Side-chain substitutions in a nanobody against a KEOPS complex subunit

The starting design is a 125-residue nanobody that sits with its CDR2 and CDR3 loops against a KEOPS complex subunit from the DPANN group.

Target sequence: MTETYTATISVKGDPEKLYECLAPEQVEYDRSSFNIKKIKDGLEFEITSKDATALRATLNAISQSLIIFEKAAKPERKTK

Starting nanobody: EVQLVESGGGLVQPGGSLRLSCAASGFTIRDYTIAWFRQAPGKEREGVSGIATRFGRPYYADSVKGRFTISSDNAKNTVYLQMNSLRPEDTAVYYCARSERYHFGPLREGDFDYWGKGTLVTVSS

Here is the predicted structure of the unmutated complex.
């Protein structure tokens, strides 16, 4: 039997800024699907994949978006 | 409250075209995923196409790729399904559905919380 692989990623942060950093058009959907839901202080990603290779690829794509979000969320330094 | 109203169904000859509309009320489509499912007589309901409207990247089932196009109009709070090169096997009741989550990839009925009543599409000579 083919196993289904699942993962959940929870991220604290401003949901609108997180959405701006997402690039879902780069994910091939034939082996994975995922959902994004608002939670109290951020977003929750629920991933379902046909195999472990597809799971890794989807996790990597989401992680790359989170790196962008982390950089954008850092406070600006003031020069005075 | 939350409503989804499908329209645009009808009788069309093979090779013809139809455009289905899903008019939403009670919520803003930008915040949701809108999808089309269809059910032919005696068959299970199947996912046809969906769009997480904020992101604009559509999903299509293999059986309709290249023939169907999903789009959204946020100003009219409406999602469209343009169906070209219609075949007799496309005959079904087409349902519009909403998911509270942004959904990407293959469509599953269990991910959708509100459903329209459906519009009948018949493809026959």
């Amino acid at each position: 039997m083919t196993e289904t692989y699942t993962a959940t990623i929870s991220v604290k942060g401003d949901p609108e800024k997180l959405y701006e950093c997402l690039a879902p058009e780069q994910v091939e959907y034939d082996r994975s699907s995922f959902n994004i839901k608002k939670i109290k202080d951020g977003l929750e990603f629920e991933i379902t994949s046909k195999d472990a290779t597809a799971l890794r690829a989807t996790l990597n794509a989401i992680s790359q978006s989170l790196i962008i979000f982390e950089k954008a969320a850092k406070p600006e330094r003031k020069t005075k | 409250e939350v409503q989804l109203v499908e329209s645009g169904g009808g009788l069309v000859q093979p090779g013809g075209s139809l455009r289905l509309s899903c008019a939403a009320s009670g919520f803003t489509i930008r915040d949701y995923t809108i999808a089309w499912f269809r059910q032919a007589p005696g068959k299970e309901r199947e996912g046809v196409s969906g769009i997480a409207t904020r992101f604009g990247r559509p999903y299509y089932a293999d059986s309709v790729k290249g023939r169907f196009t999903i789009s959204s109009d946020n100003a009219k709070n409406t999602v469209y399904l343009q169906m070209n090169s219609l075949r007799p096997e496309d005959t079904a009741v087409y349902y519009c559905a909403r998911s509270e989550r942004y959904h990407f990839g293959p469509l599953r009925e269990g991910d959708f919380d509100y459903w329209g009543k459906g519009t009948l599409v018949t493809v026959s000579s």

Residues are numbered sequentially along each chain, without an antibody numbering scheme. CDR2 faces a largely helical stretch of the target. Binder R54 forms a salt bridge with target E16 and leans on target Y19, binder F55 covers target Y19, L22 and P24, and binder R57 hydrogen-bonds to the backbone of target E25.

CDR3 runs beside a target strand, with binder Y102 and F104 making main-chain hydrogen bonds to target I36 and F34, respectively. Binder R101, H103, P106 and R108 meet the surrounding surface.

All structures here are predicted, and each effect comes from comparing computed interfaces, with nothing measured. Each mutant is built on, and judged against, the best design so far, called the incumbent.

Under Y102L and F104M, predicted binding to the target is far worse. In the incumbent, the ring of Y102 rests on target Y19, while that of F104 lies among target P24, Y29, F34 and I36. Leucine and methionine are hydrophobic but lack a flat aromatic face, which may matter here. The mutant cannot be placed reliably, so its contacts are unknown, and the starting design stays.

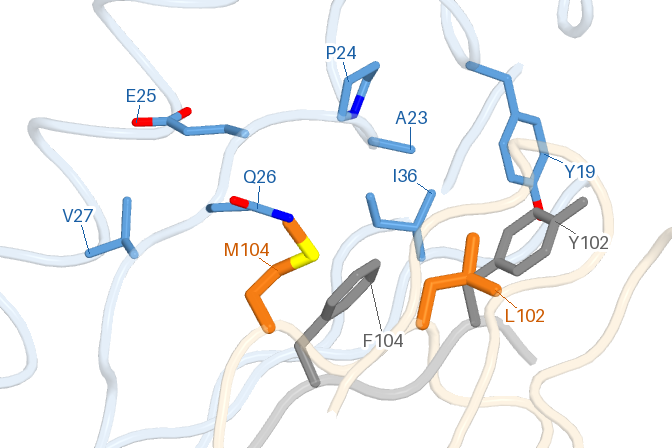
Binder Y102L and F104M near target Y19, P24 and I36, with old side chains gray, new ones orange and target residues blue. Only one of the repeated predictions is pictured each time, with dashes for its possible hydrogen bonds; the text counts only contacts that most of the models share.

For F55I with H103L, the direction of predicted binding is steeply downward. The pair removes both the ring covering target Y19, L22 and P24 and the side chain that hydrogen-bonds to target N35. Isoleucine offers less surface, and leucine's side chain cannot make that bond. Either loss could be responsible, and no dependable complex emerges.

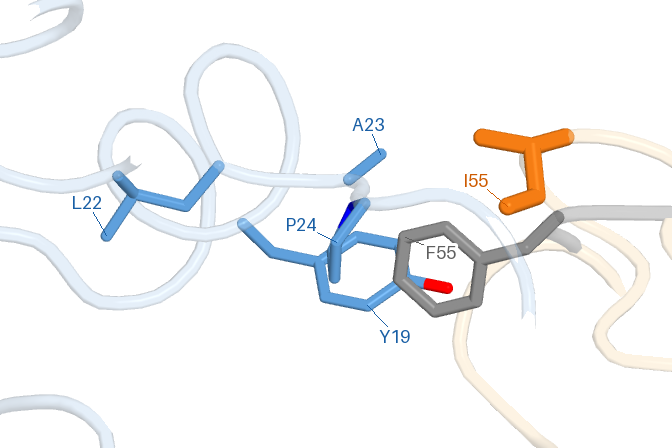
Binder F55I beside target Y19, L22 and P24.

Introducing R101D and Y102F is expected to raise binding to the target. R101 touches target N35 and forms a salt bridge with target E46, but it also holds a positive charge close to target K37. D101 gives up the first two contacts and meets that lysine with a negative charge. F102 preserves the contact with target Y19 and the main-chain bond to target I36, so the tyrosine hydroxyl appears dispensable. Elsewhere, binder R57 gains hydrogen bonds to target Y29 and the backbone of target V27. Relief of charge repulsion is a plausible explanation, although neither substitution is tested alone. This mutant becomes the incumbent.

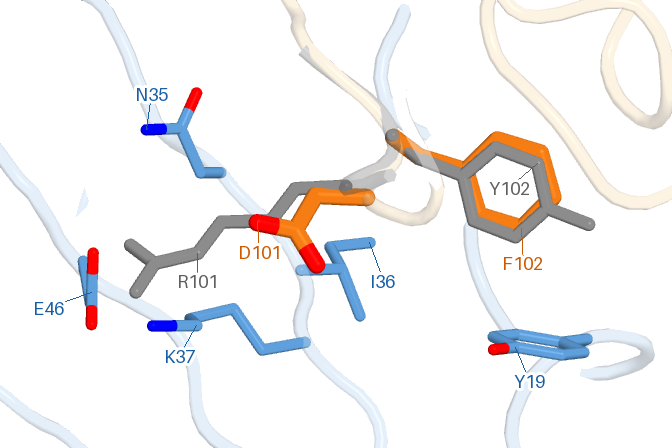
Binder R101D and Y102F with target Y19, N35, I36, K37 and E46.

Under F104Y and P106G, modelled binding is much weaker, and the nanobody's position becomes uncertain. Tyrosine adds a polar hydroxyl to a ring surrounded by target P24, Y29, F34 and I36. P106 only grazes target Y29 and S33, but replacing it with glycine frees the backbone. A poorly accommodated hydroxyl, a looser loop or both could explain the loss.

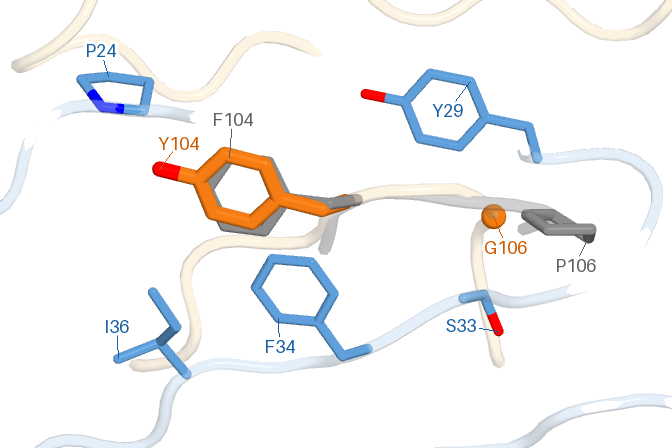
Binder F104Y and P106G with target P24, Y29, S33, F34 and I36.

With R54K and H103F, predicted binding moves downward. Lysine keeps the positive charge but may not reproduce the way arginine pairs with target E16 while lying against target Y19. Phenylalanine cannot replace histidine's hydrogen bond to target N35. These remain inferences from the old contacts, since the new arrangement is unresolved.

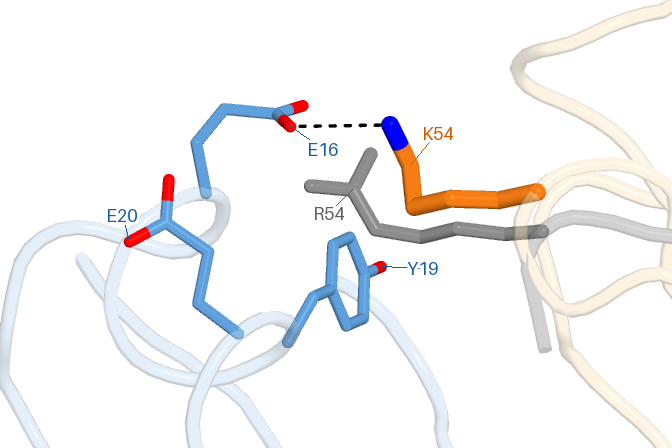
Binder R54K beside target E16, Y19 and E20.

Introducing P106T is predicted to leave binding essentially intact. Proline brushes target Y29 and S33, and threonine brushes only S33. Trading one marginal contact for another seems to matter little, and the loop evidently tolerates losing the proline ring. The incumbent keeps P106.

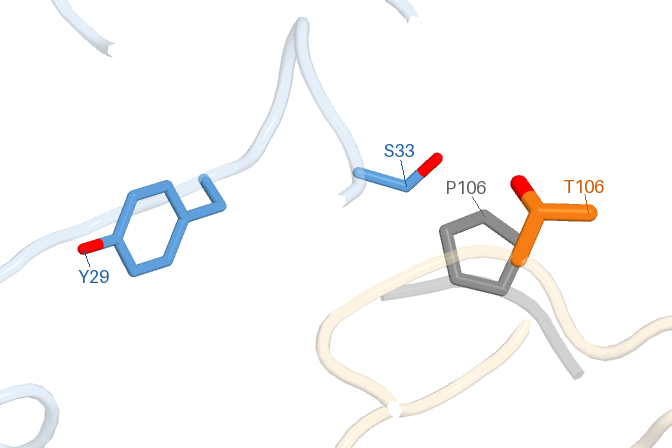
Binder P106T near target Y29 and S33.

Under F55D and R57L, computed binding is worse. D55 touches and hydrogen-bonds to target Y19 but no longer reaches target L22 or P24. L57 rests on target P24, losing arginine's hydrogen bonds and its contacts with target E25 and Y29. Binder R54 gains a salt bridge to target E20 but approaches the like charge of target K38, while binder P106 settles against target S33 and binder H103 loses its packing with target N35. Putting a charge in place of a ring on a hydrophobic patch is a likely cost, though its share cannot be separated.

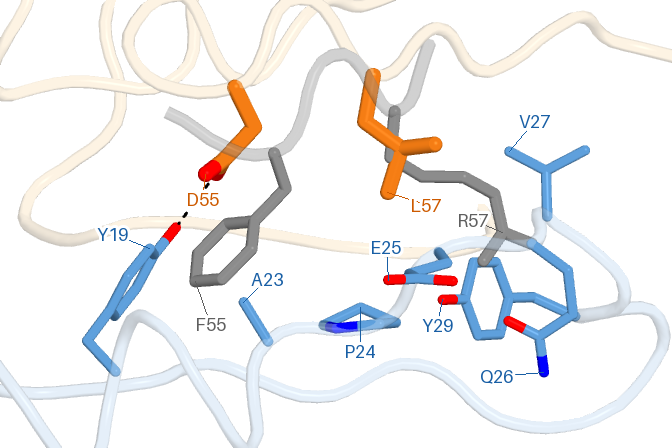
Binder F55D and R57L with target Y19, P24, E25, V27 and Y29.

For F55T with G105S, the predicted trend in binding is sharply downward, with no trustworthy placement on the target. Threonine is probably too small to span target Y19, L22 and P24 as phenylalanine does. G105 scarcely meets target Y29 and S33, but glycine may permit a loop shape that serine resists.

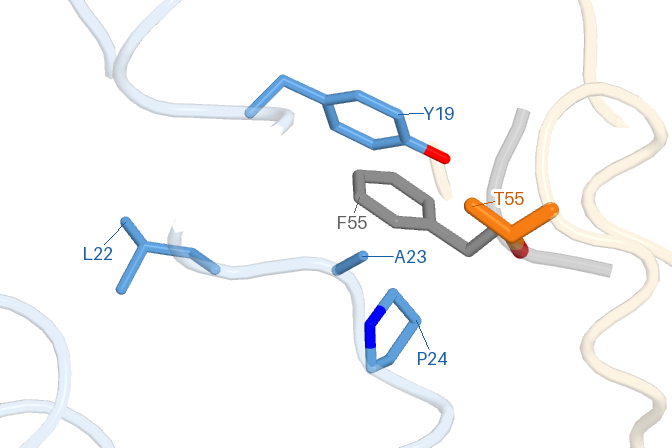
Binder F55T beside target Y19, L22 and P24.

Introducing R54F and G105F is expected to lower binding greatly. Phenylalanine at 54 cannot form the salt bridge with target E16, and at 105 it adds bulk where glycine just skims target Y29 and S33. Lost charge pairing and crowding are both possible, but the modelled complex is too uncertain to distinguish them.

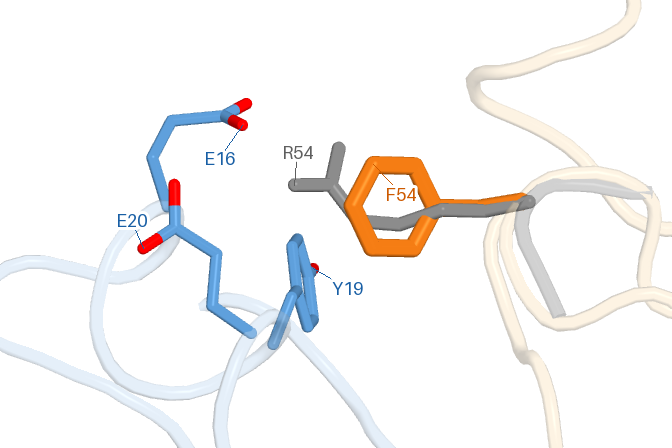
Binder R54F, laid onto the incumbent's pose, with target E16, Y19 and E20.

Under R57Y and F104M, predicted binding is poorer. Y57 retains contact with target E25 but loses the hydrogen bonds to target P24, V27 and Y29. M104 still touches target P24, F34 and I36 and keeps the main-chain bond to F34. Neither new side chain lies against target Y29, as both old ones do, so uncovering that ring may contribute to the decline.

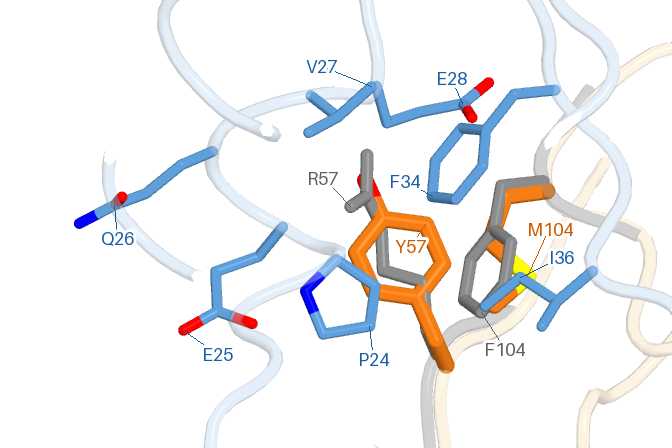
Binder R57Y and F104M with target P24, E25, V27, F34 and I36.

With D101E, predicted binding shows no clear movement either way. The longer glutamate stays against target K37 and adds a hydrogen bond to target N35, to no evident benefit. Either acid seems to suit the neighboring lysine, and the incumbent keeps D101.

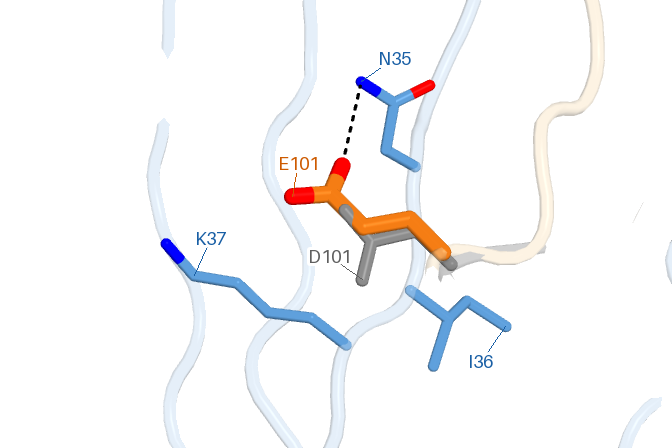
Binder D101E beside target N35, I36 and K37.

Introducing R57I is predicted to strengthen binding. Arginine hydrogen-bonds to target Y29 and to the backbone of target P24 and V27. Isoleucine makes none of these bonds and instead fits against target P24, E25 and Y29. Surface hydrogen bonds compete with water, and holding a long side chain still has a cost, so a compact hydrophobic residue may use this patch more economically. Here a single substitution earns the credit, and the mutant becomes the incumbent.

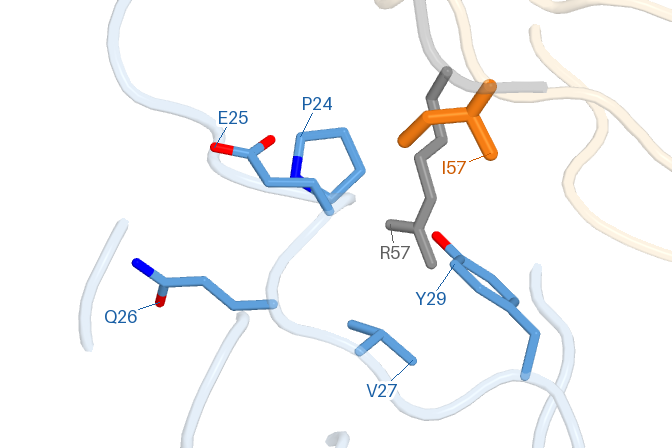
Binder R57I with target P24, E25, V27 and Y29.

Under F104P, modelled binding is far worse, and no reliable bound arrangement is found. Proline removes the aromatic ring seated among target P24, Y29, F34 and I36. It also lacks an amide hydrogen and restricts the backbone, which probably disrupts main-chain pairing with target F34. Changing this position alone is enough to undo the predicted interface.

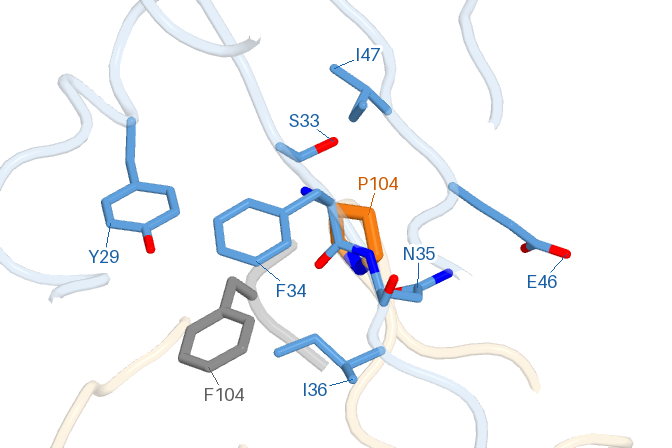
Binder F104P, laid onto the incumbent's pose, with target Y29, F34 and I36.

For R54F with F104K, the direction of computed binding is strongly downward. One substitution takes the positive partner away from target E16, while the other brings a charge to the largely nonpolar site around target F34 and I36. Both look chemically mismatched, although the mutant's own contacts cannot be assigned with confidence.

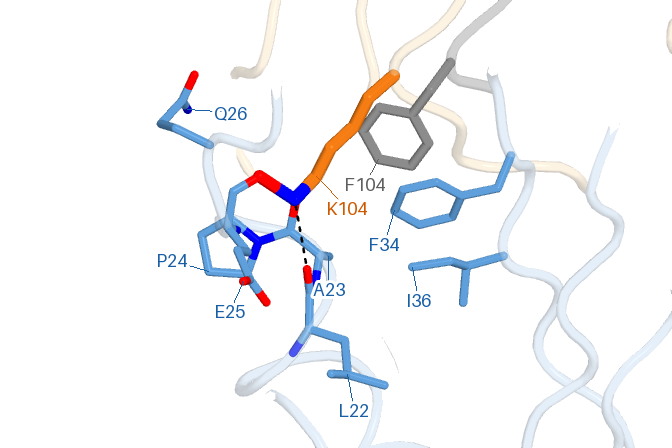
Binder F104K near target P24, F34 and I36.

Introducing P106T and F112Y is expected to raise binding greatly. Where proline only brushes target S33, threonine now sits against it. Binder position 112 makes no consistent target contact as either phenylalanine or tyrosine, so the contacts do not explain a gain this large. P106T alone is about neutral in the earlier design carrying R57, so the benefit may come from an indirect effect of Y112, from the pair together, or from T106 behaving differently alongside I57. Both substitutions pass into the incumbent.

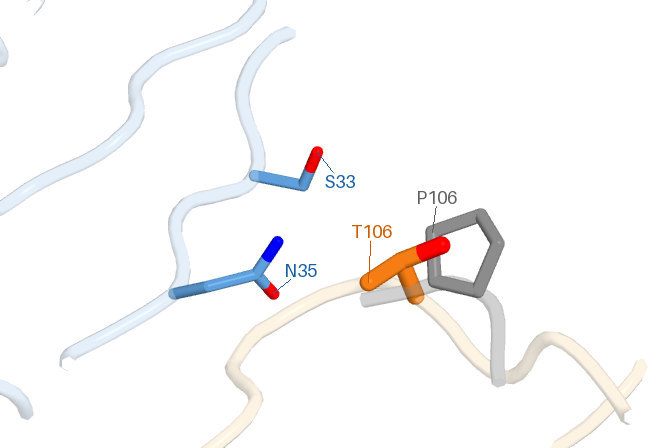
Binder P106T beside target S33 and N35.

Under R54G and F55S, predicted binding is much worse, and the nanobody has no well-defined position on the target. Glycine and serine strip away the side chains that engage target E16, Y19, L22 and P24, presumably leaving CDR2 little hold on that surface. The incumbent stands.

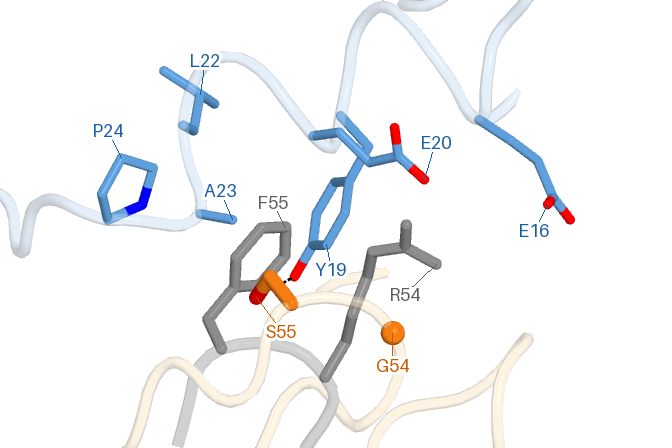
Binder R54G and F55S with target E16, Y19, L22 and P24.

The best design overall carries R57I, R101D, Y102F, P106T and F112Y. Its interface is confidently modelled, and its predicted binding is far better than that of the starting design.

Final nanobody: EVQLVESGGGLVQPGGSLRLSCAASGFTIRDYTIAWFRQAPGKEREGVSGIATRFGIPYYADSVKGRFTISSDNAKNTVYLQMNSLRPEDTAVYYCARSEDFHFGTLREGDYDYWGKGTLVTVSS

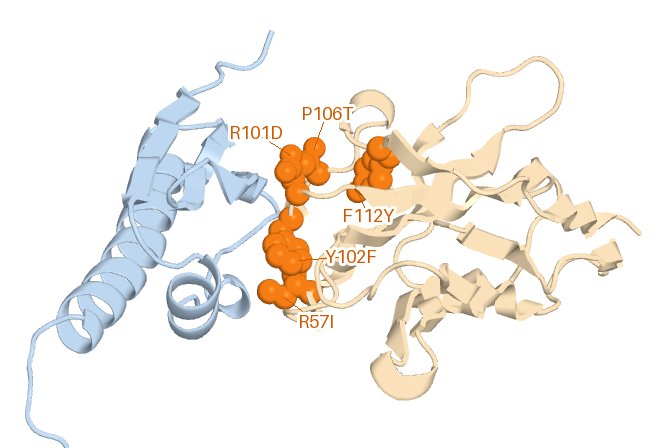
The whole final complex, with the target pale blue, the binder pale orange and side chains that differ from the start as orange spheres.

Against this target, the predictions favor an aromatic center supported by main-chain pairing. Binder F55 covers target Y19, L22 and P24, binder F102 also meets target Y19, and binder F104 occupies the site formed by target P24, Y29, F34 and I36. The backbone at binder positions 102 and 104 should remain able to pair with the target strand.

Around that center, they favor a binder with arginine at 54 opposite target E16, isoleucine at 57 against target P24 and E25, an acid at 101 beside target K37, and histidine at 103 bonded to target N35. Threonine at 106, against target S33, is favored in combination with tyrosine at 112. The preferences at 54, 55 and 103 rest on paired substitutions and are correspondingly less certain, as is the case for keeping glycine at 105. The changes to avoid are proline at 104 and, on the evidence of the pairs, shrinking the rings at 55 and 104 or making them polar, removing the arginine that faces target E16, and placing a positive charge next to target K37.